# Shaping a minibinder for the ascorbate-specific PTS system EIIA component

Our target is the ascorbate-specific PTS system EIIA component from Enterobacterales.

Target sequence: MQVPEFIGYRFTHSNADWQQAIHKCSEPLLKTGLIASDYVDAIISETLENGPWYIISPGFALPHARPEQGVLTTRTSFSLLRLAHPVVFDNGDPASLIIILAAGSGQQHIKAITQLFTWLDDGRLENILHASNQAELDLLLVPE

Starting minibinder: SREELERRAEELKAELEDKLRRGVKSVEEGVELVKEYLRVWAKLGVVPREDAEDIIRWIEARGDKYGLPEFVKIVEFLLNSILRVYLQ

Co-folded model of the target and the binder:
């Protein structure tokens, strides 16, 4: 099973609103030049207009937008933010785990989503959702 | 037109979601419905056929891992993602 490429993953105790949380989660992708700020803007704009359609299960959000809206690479990459204090979207849905997906094409997006879900199976998602600090998150996400 | 394709895709998505919420009693039944609708989407050009078949294979291989409510949420997310990525 292939491990998803997390450009960054971080546990935070900071309080944040959902827009700040999306920005924080996107920072590793922005800093490495894999996405433009337009991609983050597209995610936020779509969320404001249509709500957090990318919430998969209680507490877990997987924001993404079209590749044309600011993905700068042909490779698939992820960034993960685990929040001790859940953010609440405008519709009342909470999230304590945000994973931002950046892929260079629609086909790569679909493959990335199924790869991620496969990787999260067999208790991994639950372990990540119950992580209490960065060290516990490190044990779950460090490639070997 | 692209606008007509999007409207038709959304109609089919809403129909599938309604059937999943009200008309199936098992994940196995749900898998068969999702396969049917994804193949219609592929014929219409909403999603490339190869991608539709990849999703179908993934759903078939993993249908035993979810309860019915969880399966429905995952399908809804996948359908939303396909529309956002390919049409919207």
């Amino acid at each position: 099973m292939q491990v998803p490429e997390f450009i960054g993953y971080r546990f935070t105790h900071s309080n944040a609103d959902w827009q700040q949380a999306i920005h924080k989660c996107s920072e590793p992708l922005l800093k490495t030049g894999l996405i433009a700020s337009d991609y983050v803007d597209a995610i936020i704009s779509e969320t404001l207009e249509n709500g957090p359609w990318y919430i998969i299960s209680p507490g877990f959000a997987l924001p993404h937008a079209r590749p044309e809206q600011g993905v700068l690479t042909t490779r698939t990459s992820f960034s993960l933010l685990r929040l001790a204090h859940p953010v609440v979207f405008d519709n009342g849905d909470p999230a304590s785990l945000i994973i931002i997906l950046a892929a260079g094409s629609g086909q790569q997006h679909i493959k990335a989503i199924t790869q991620l879900f496969t990787w999260l199976d067999d208790g991994r998602l639950e372990n990540i959702l119950h992580a209490s600090n960065q060290a516990e998150l490190d044990l779950l996400l460090v490639p070997e | 037109s692209r606008e007509e394709l999007e409207r038709r895709a959304e109609e089919l998505k809403a129909e599938l979601e309604d059937k999943l919420r009200r008309g199936v009693k098992s994940v196995e039944e749900g898998v068969e419905l999702v396969k049917e609708y994804l193949r219609v989407w592929a014929k219409l050009g909403v999603v490339p056929r190869e991608d539709a078949e990849d999703i179908i294979r993934w759903i078939e291989a993993r249908g035993d891992k979810y309860g019915l409510p969880e399966f429905v949420k995952i399908v809804e997310f996948l359908l939303n993602s396909i529309l956002r990525v390919y049409l919207q």

Every structure and every effect on binding we discuss is predicted by computation, and none has been measured.

## 1. Positions 46 and 84

Our first mutant swaps the binder's Val46 to Lys and Arg84 to His, and its predicted affinity is much lower. Arg84, on helix 4, forms a salt bridge with the target's Glu46 and rests against its Trp53. Histidine still reaches both, but offers a hydrogen bond in place of the charge pair, which may be the cost. Loop position 46 has no steady contact either way. The starting design remains our template, the best design so far.

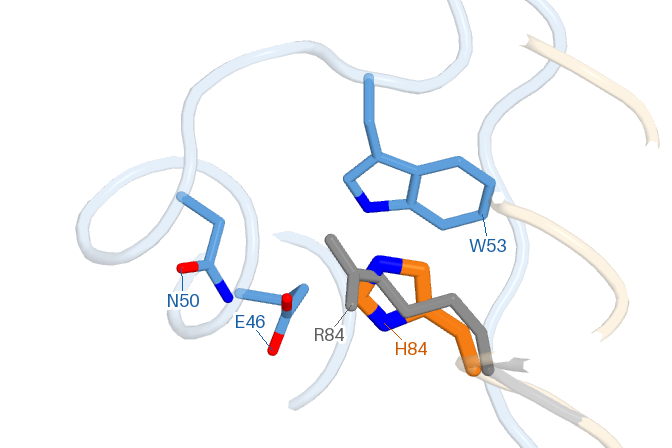
Arg84 to His beside the target's Glu46, Asn50 and Trp53, with the old side chain gray, the new one orange and target residues blue. The close-ups each come from a single predicted structure, whose polar contacts are dashed; the text counts only contacts that most of the models share.

## 2. Positions 55 and 58

Next, on helix 3, we take Ile55 to Leu and Trp58 to Tyr. This mutant is expected to be a stronger binder. Leucine keeps the hydrophobic contact with the target's Ile110. Tyrosine stays against the target's Phe117, trading tryptophan's hydrogen bonds to Thr114 and Thr118 for one to Asp121. Nearby, the binder's Val47 and Pro48 settle onto the target's Ile110 and Gln107, respectively. We cannot divide the credit, and both swaps enter the template.

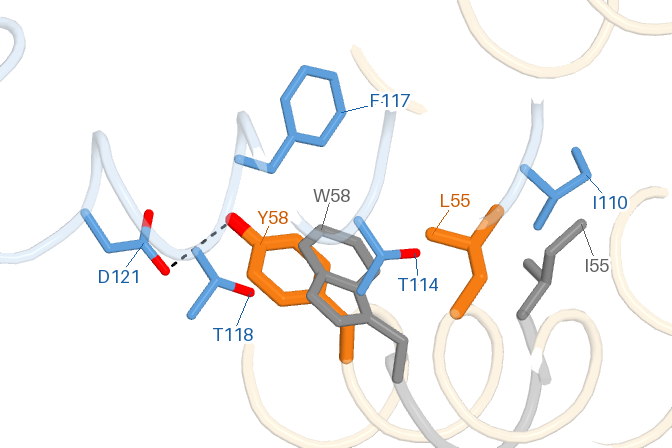
Ile55 to Leu and Trp58 to Tyr, with the target's Ile110, Thr114, Phe117, Thr118 and Asp121.

## 3. Positions 55 and 66

Leu55 to Ala with Tyr66 to Arg is predicted to be deleterious. Alanine only grazes the target's Ile110, which leucine covers, while position 66 makes no lasting contact in either form. Lost hydrophobic packing is the likely explanation, and we keep the template.

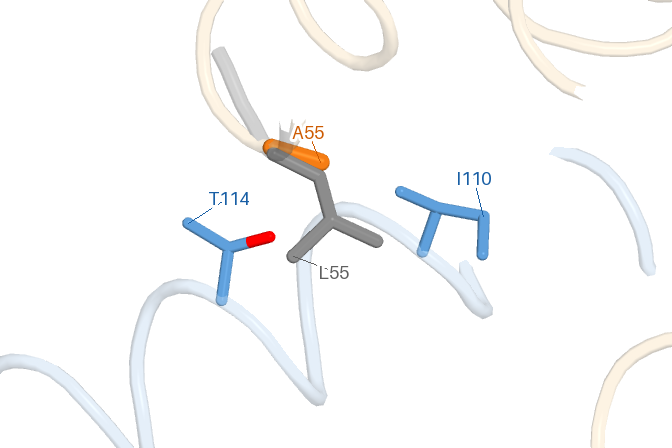
Leu55 to Ala near the target's Ile110 and Thr114.

## 4. Positions 73 and 77

With Lys73 to Arg and Phe77 to Ile, the modelled interface deteriorates sharply. Look at what Phe77 does from helix 4: its ring lies among the target's Trp53, Tyr54, Ile56, Leu62, His64, Ile113 and Phe117. Isoleucine reaches only the target's Ile55 and Ile56, and although Arg73 picks up Ile56 and Ser57, that does not compensate. Being hydrophobic is apparently not enough here; size and shape seem to matter too.

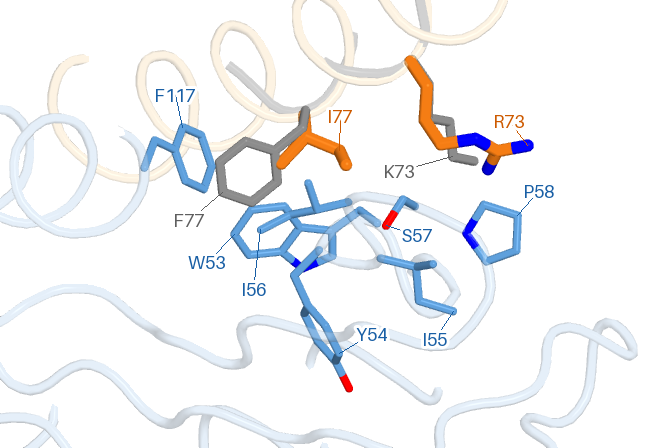
Phe77 to Ile and Lys73 to Arg, with target residues including Trp53, Tyr54, Ile56, Ser57 and Phe117.

## 5. Positions 46 and 84

Swapping Val46 to Gln and Arg84 to Trp is expected to reduce affinity. The template's Val46 makes a backbone hydrogen bond to the target's Gln107, which disappears with glutamine. Trp84 keeps the target's Trp53, but exchanges Asn50 for Glu46, whose charge it cannot complement. The binder's Tyr86 also loses packing against the target's Gly106 and His109. Either swap could be responsible, and neither stays.

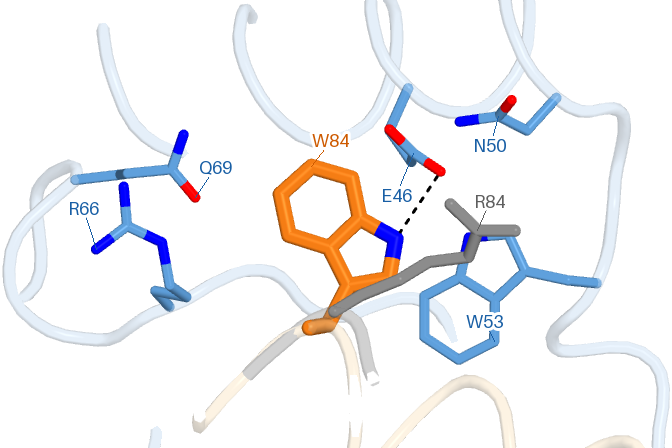
Arg84 to Trp among the target's Glu46, Asn50, Trp53, Arg66 and Gln69.

## 6. Positions 38 and 48

Now take Leu38 to Lys and Pro48 to Thr: we expect a much weaker binder. Leu38, on helix 2, meets the target's Ile110, and the loop residue Pro48 leans on its Gln107. Both contacts vanish, as does the hydrogen bond from Tyr58 to the target's Asp121. These more polar side chains probably suit this snug packing poorly.

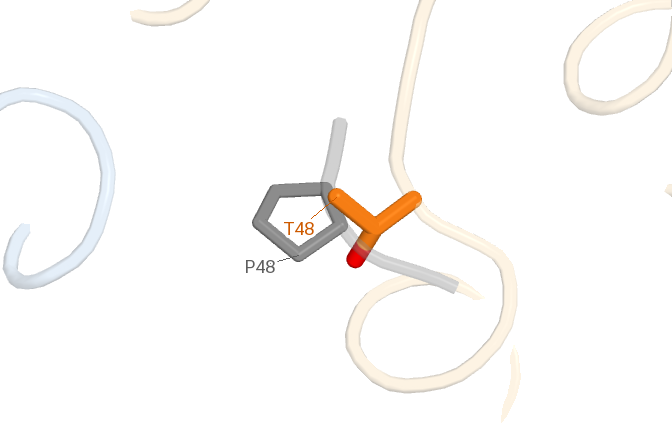
Pro48 to Thr, with the old binder overlaid on the new pose and no target residue near enough to draw.

## 7. Positions 54 and 81

For Asp54 to Thr with Ser81 to Leu, predicted affinity is far lower. Position 54 just brushes the target's Thr114 in both designs. The visible difference is on helix 4, where Ser81 hydrogen-bonds to the target's His64 and His109. Leucine presses against the target's Trp53 and His64 but has no polar group, so it plausibly leaves the histidines without their partner.

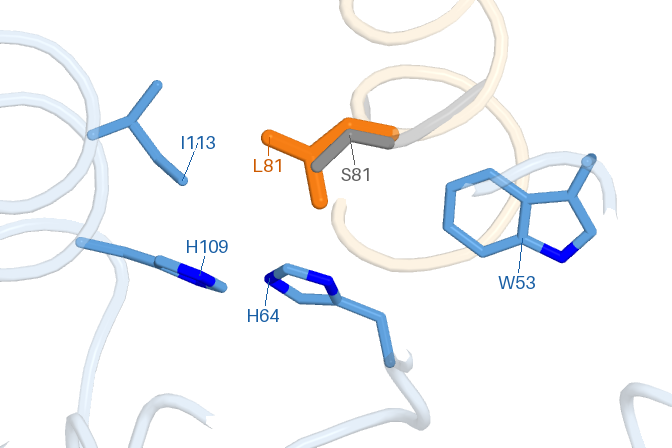
Ser81 to Leu beside the target's Trp53, His64, His109 and Ile113.

## 8. Positions 37 and 58

Here we swap Tyr37 to Leu and Tyr58 to Trp, and the modelled interface improves. Like tyrosine, the restored tryptophan lies against the target's Phe117 and donates a hydrogen bond to its Asp121. Position 37, on helix 2, has no steady target contact before or after. The contacts do not explain the gain, though a change in the binder's own packing is possible. This mutant becomes the template.

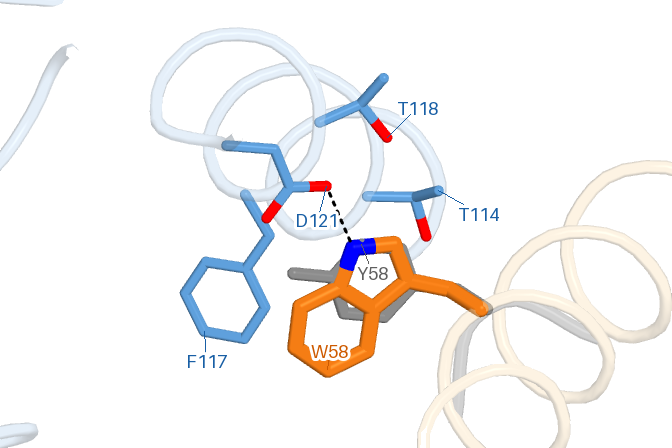
Tyr58 to Trp with the target's Thr114, Phe117, Thr118 and Asp121.

## 9. Positions 55 and 81

Leu55 to Ile together with Ser81 to Asp is predicted to be strongly deleterious. Notice that the local contacts survive: Ile55 meets the target's Ile110, and Asp81 bonds to both histidines. The losses lie elsewhere, as Leu38 leaves the target's Ile110 and the backbone of Gly45 and Val46 releases its Gln107. A larger, charged residue at 81 may shift the binder, though the branching of Ile55 could contribute. The template stands.

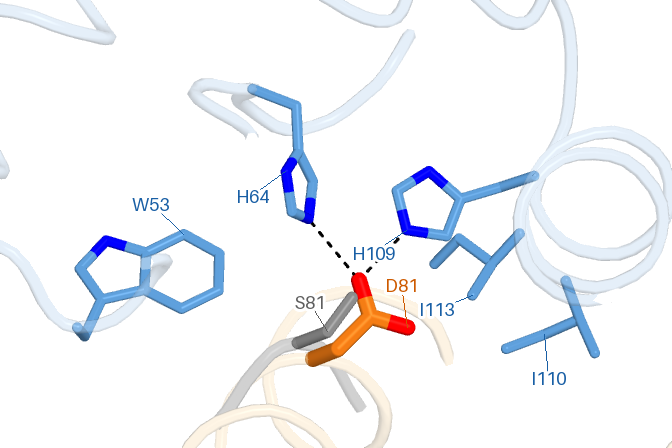
Ser81 to Asp with the target's Trp53, His64, His109, Ile110 and Ile113.

## 10. Positions 81 and 86

Changing Ser81 to Gln and Tyr86 to Met is expected to reduce affinity greatly. Glutamine also keeps the histidine bonds, and extends to the target's Ile113. Methionine retains the target's Gly106 and Ile110, but loses tyrosine's contact with His109 and its hydrogen bond to the Gly106 backbone. Leu38 and Gly45 again lose their hold. Crowding at 81 and the missing tyrosine are both plausible causes.

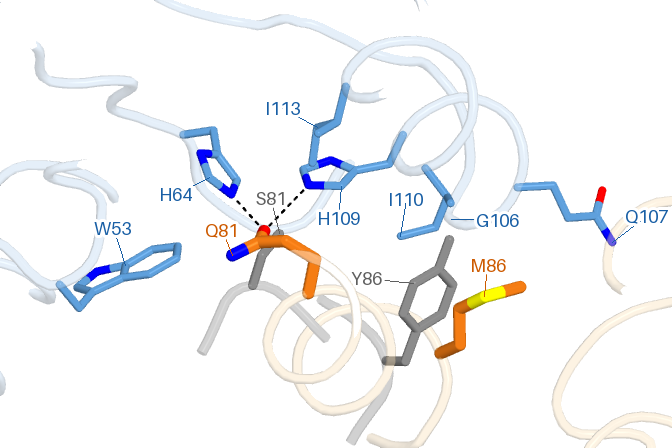
Ser81 to Gln and Tyr86 to Met, with target residues including His64, Gly106, His109, Ile110 and Ile113.

## 11. Positions 58 and 78

The mutant carrying Trp58 to Lys and Leu78 to Glu is expected to be a far weaker binder. Its position on the target is too uncertain for us to read new contacts. In the template, Trp58 covers the target's Phe117, and Leu78 sits just within reach of its Ile113 and Phe117. Putting charges beside that hydrophobic surface is probably costly.

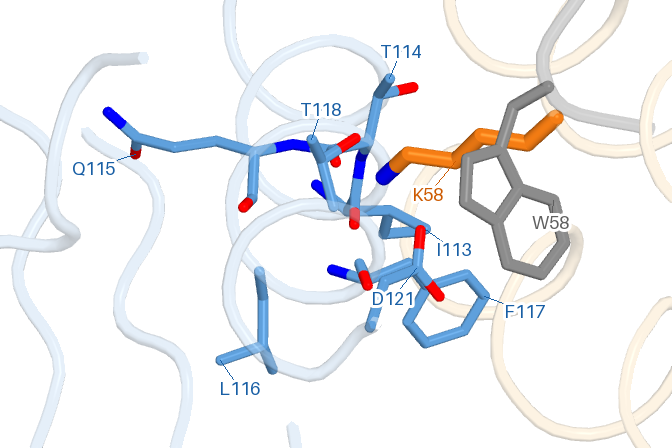
Trp58 to Lys, overlaid on the earlier design's pose, near target residues including Ile113, Phe117 and Asp121.

## 12. Positions 38 and 54

When we swap Leu38 to Arg and Asp54 to Asn, predicted affinity is markedly lower. Arginine, like lysine earlier, gives up the target's Ile110, and Asn54 finds no steady partner. The binder's loop releases the target's Gln107, while Trp58 moves its hydrogen bond from Asp121 to Thr118. Both mutants at position 38 suggest that a hydrophobic residue suits it better.

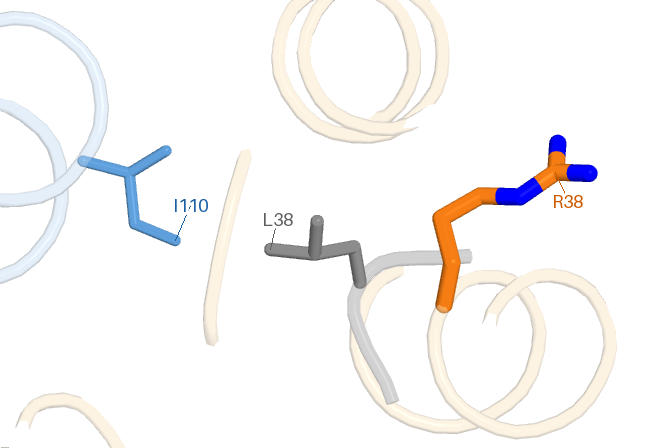
Leu38 to Arg near the target's Ile110.

## 13. Positions 58 and 77

Trp58 to Tyr and Phe77 to Lys come next, and the modelled interface deteriorates badly. Tyr58 keeps the target's Phe117, though without a hydrogen bond to Asp121. Lys77 retains only the target's Ile56 from the broad patch that phenylalanine covers. Since an earlier template accommodates Tyr58, the lysine is the likelier cause.

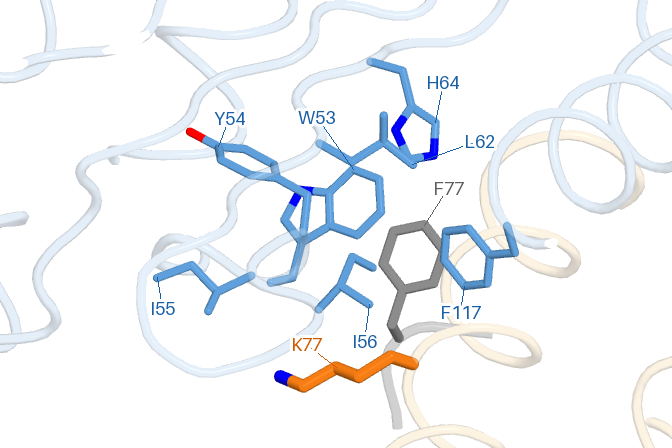
Phe77 to Lys among target residues including Tyr54, Ile56, Leu62, His64 and Phe117.

## 14. Positions 80 and 84

Asn80 to Glu with Arg84 to Trp is predicted to be highly deleterious. Both original residues rest against the target's Trp53, and both replacements leave it. Trp84 gives up the salt bridge to the target's Glu46 and lands by its His64, Ala65, Arg66 and His109. Ser81 also loses its bond to His64, suggesting that the new contacts come at the price of a displaced helix 4.

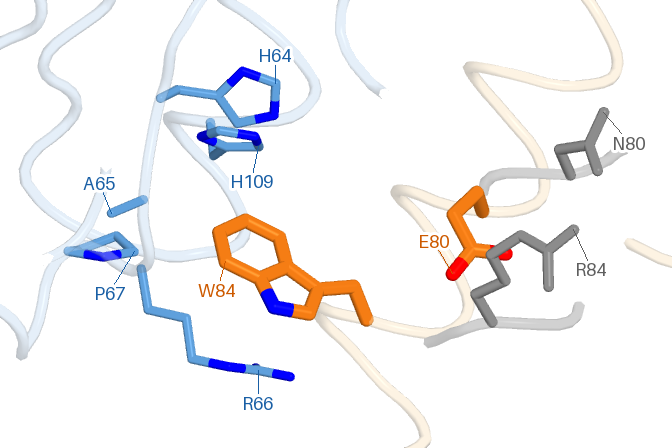
Arg84 to Trp and Asn80 to Glu, with the old binder overlaid on the new pose near the target's His64, Ala65, Arg66, Pro67 and His109.

## 15. Positions 47 and 88

We turn to Val47 to Ala and Gln88 to Glu, which give a lower predicted affinity. Loop position 47 only skims the target's Gln107 and Ile110 with either residue. At the binder's C-terminus, Gln88 lies against the target's Arg66, whereas glutamate ends up near its Glu46. Repulsion between the two acids is a reasonable explanation.

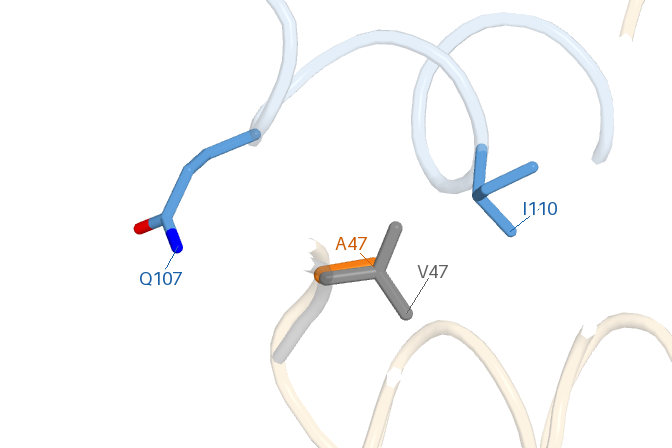
Val47 to Ala near the target's Gln107 and Ile110.

## 16. Positions 47 and 88

At the same positions, Val47 to Asn and Gln88 to Asp are expected to reduce affinity severely. No reliable placement emerges, so we can only reason from the template. Asparagine would bring a polar group toward the target's Ile110, and aspartate might face the same repulsion from its Glu46.

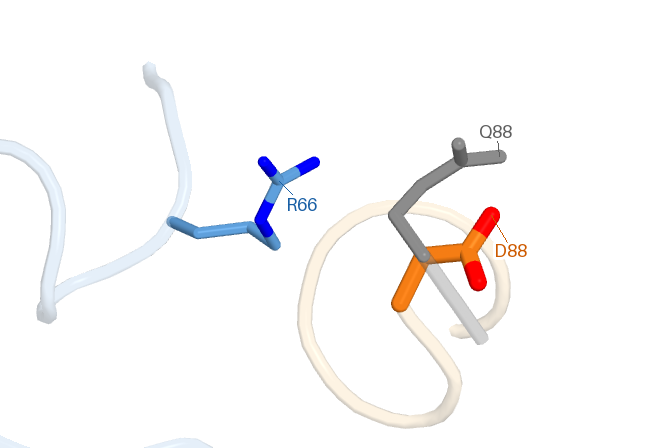
Gln88 to Asp beside the target's Arg66.

## 17. Positions 41 and 46

Swapping Trp41 to Leu and Val46 to Lys is expected to enhance affinity. Position 41, on helix 2, has no steady target contact in either design. Lys46 keeps the hydrogen bond to the target's Gln107, which uses the backbone. The contacts leave this gain unexplained, but tolerance of Lys46 here points toward His84 as the problem in our first mutant. Both swaps join the template.

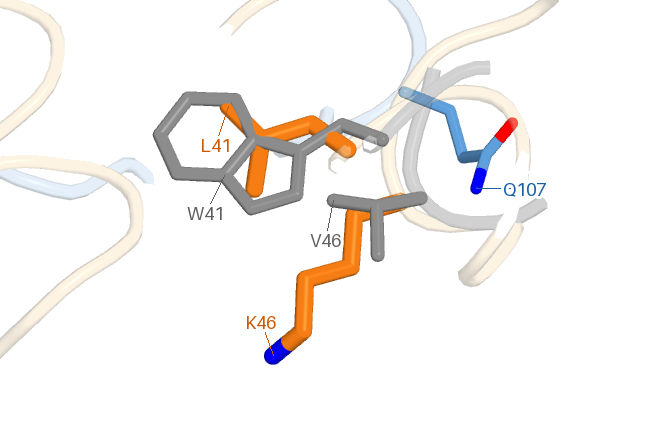
Val46 to Lys and Trp41 to Leu, with the target's Gln107.

## 18. Positions 77 and 88

Phe77 to Tyr with Gln88 to Asn is predicted to be neutral. Tyrosine covers much the same patch, exchanging the target's His64 for Trp53 and adding a hydrogen bond to its Leu62 backbone. Asn88 lies against the target's Arg66. An aromatic ring and an uncharged amide appear to be tolerated, but with no clear gain we keep the template.

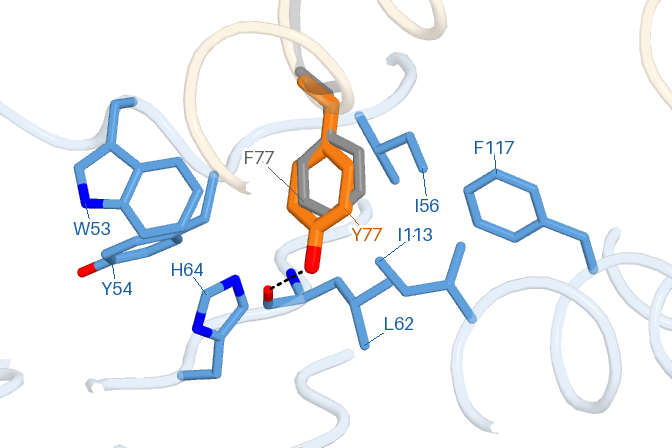
Phe77 to Tyr among target residues including Trp53, Tyr54, Ile56, Leu62, His64 and Phe117.

## 19. Positions 55 and 81

From Leu55 to Phe and Ser81 to Ala, we expect a weaker binder. Phenylalanine keeps the target's Ile110 and adds its Thr114, but alanine cannot hydrogen-bond to either histidine. Lys46 also loses its backbone bond to the target's Gln107. The missing hydroxyl, the bulkier ring or both may be responsible, and neither swap is kept.

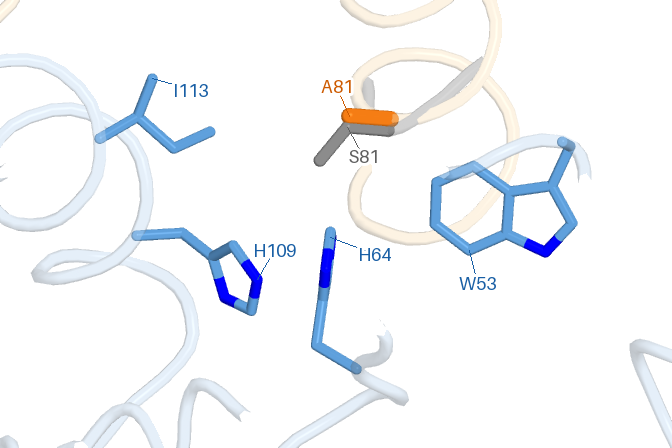
Ser81 to Ala beside the target's Trp53, His64, His109 and Ile113.

## What this target wants

Our best design is mutant 17, with a predicted affinity much higher than the starting design's and a confidently modelled interface. Its net swaps are Tyr37 to Leu, Trp41 to Leu, Val46 to Lys and Ile55 to Leu.

Final minibinder: SREELERRAEELKAELEDKLRRGVKSVEEGVELVKELLRVLAKLGKVPREDAEDLIRWIEARGDKYGLPEFVKIVEFLLNSILRVYLQ

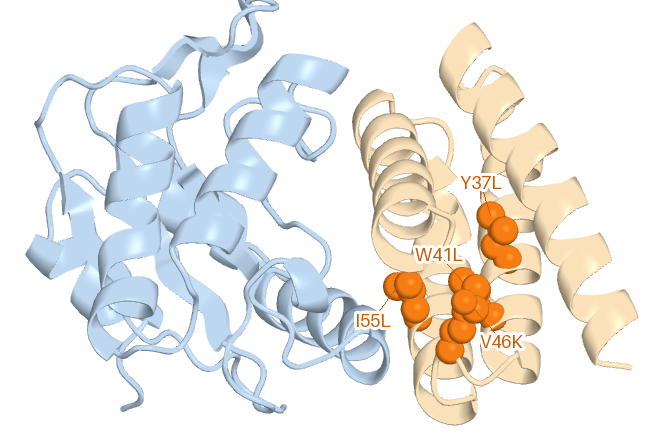
The final complex, with the target pale blue, the binder pale orange and side chains that differ from the start as orange spheres.

Because the swaps come in pairs, our lessons about single positions are inferences. On the binder's helix 4, the predictions favor Phe or Tyr at 77, filling the patch around the target's Tyr54, Ile56, Leu62 and Phe117. They favor small, polar Ser81 between the target's His64 and His109, Arg84 by its Glu46 and Trp53, and Tyr86 against its Gly106, His109 and Ile110.

On helix 3, they favor Trp or Tyr at 58, covering the target's Phe117 and bonding to its Asp121, which also pairs with the binder's Arg62. Around the target's Ile110, they favor hydrophobic Leu38, Val47 and Leu55, with the binder's loop holding the target's Gln107 through backbone bonds and Pro48. Leu37 and Leu41 accompany predicted gains without any steady target contact.

The predictions disfavor charges at binder positions 38, 58, 77 and 78, an acid at 88, the loss of the ring at 77 or the arginine at 84, and every replacement tried for Ser81, even those that keep its hydrogen bonds.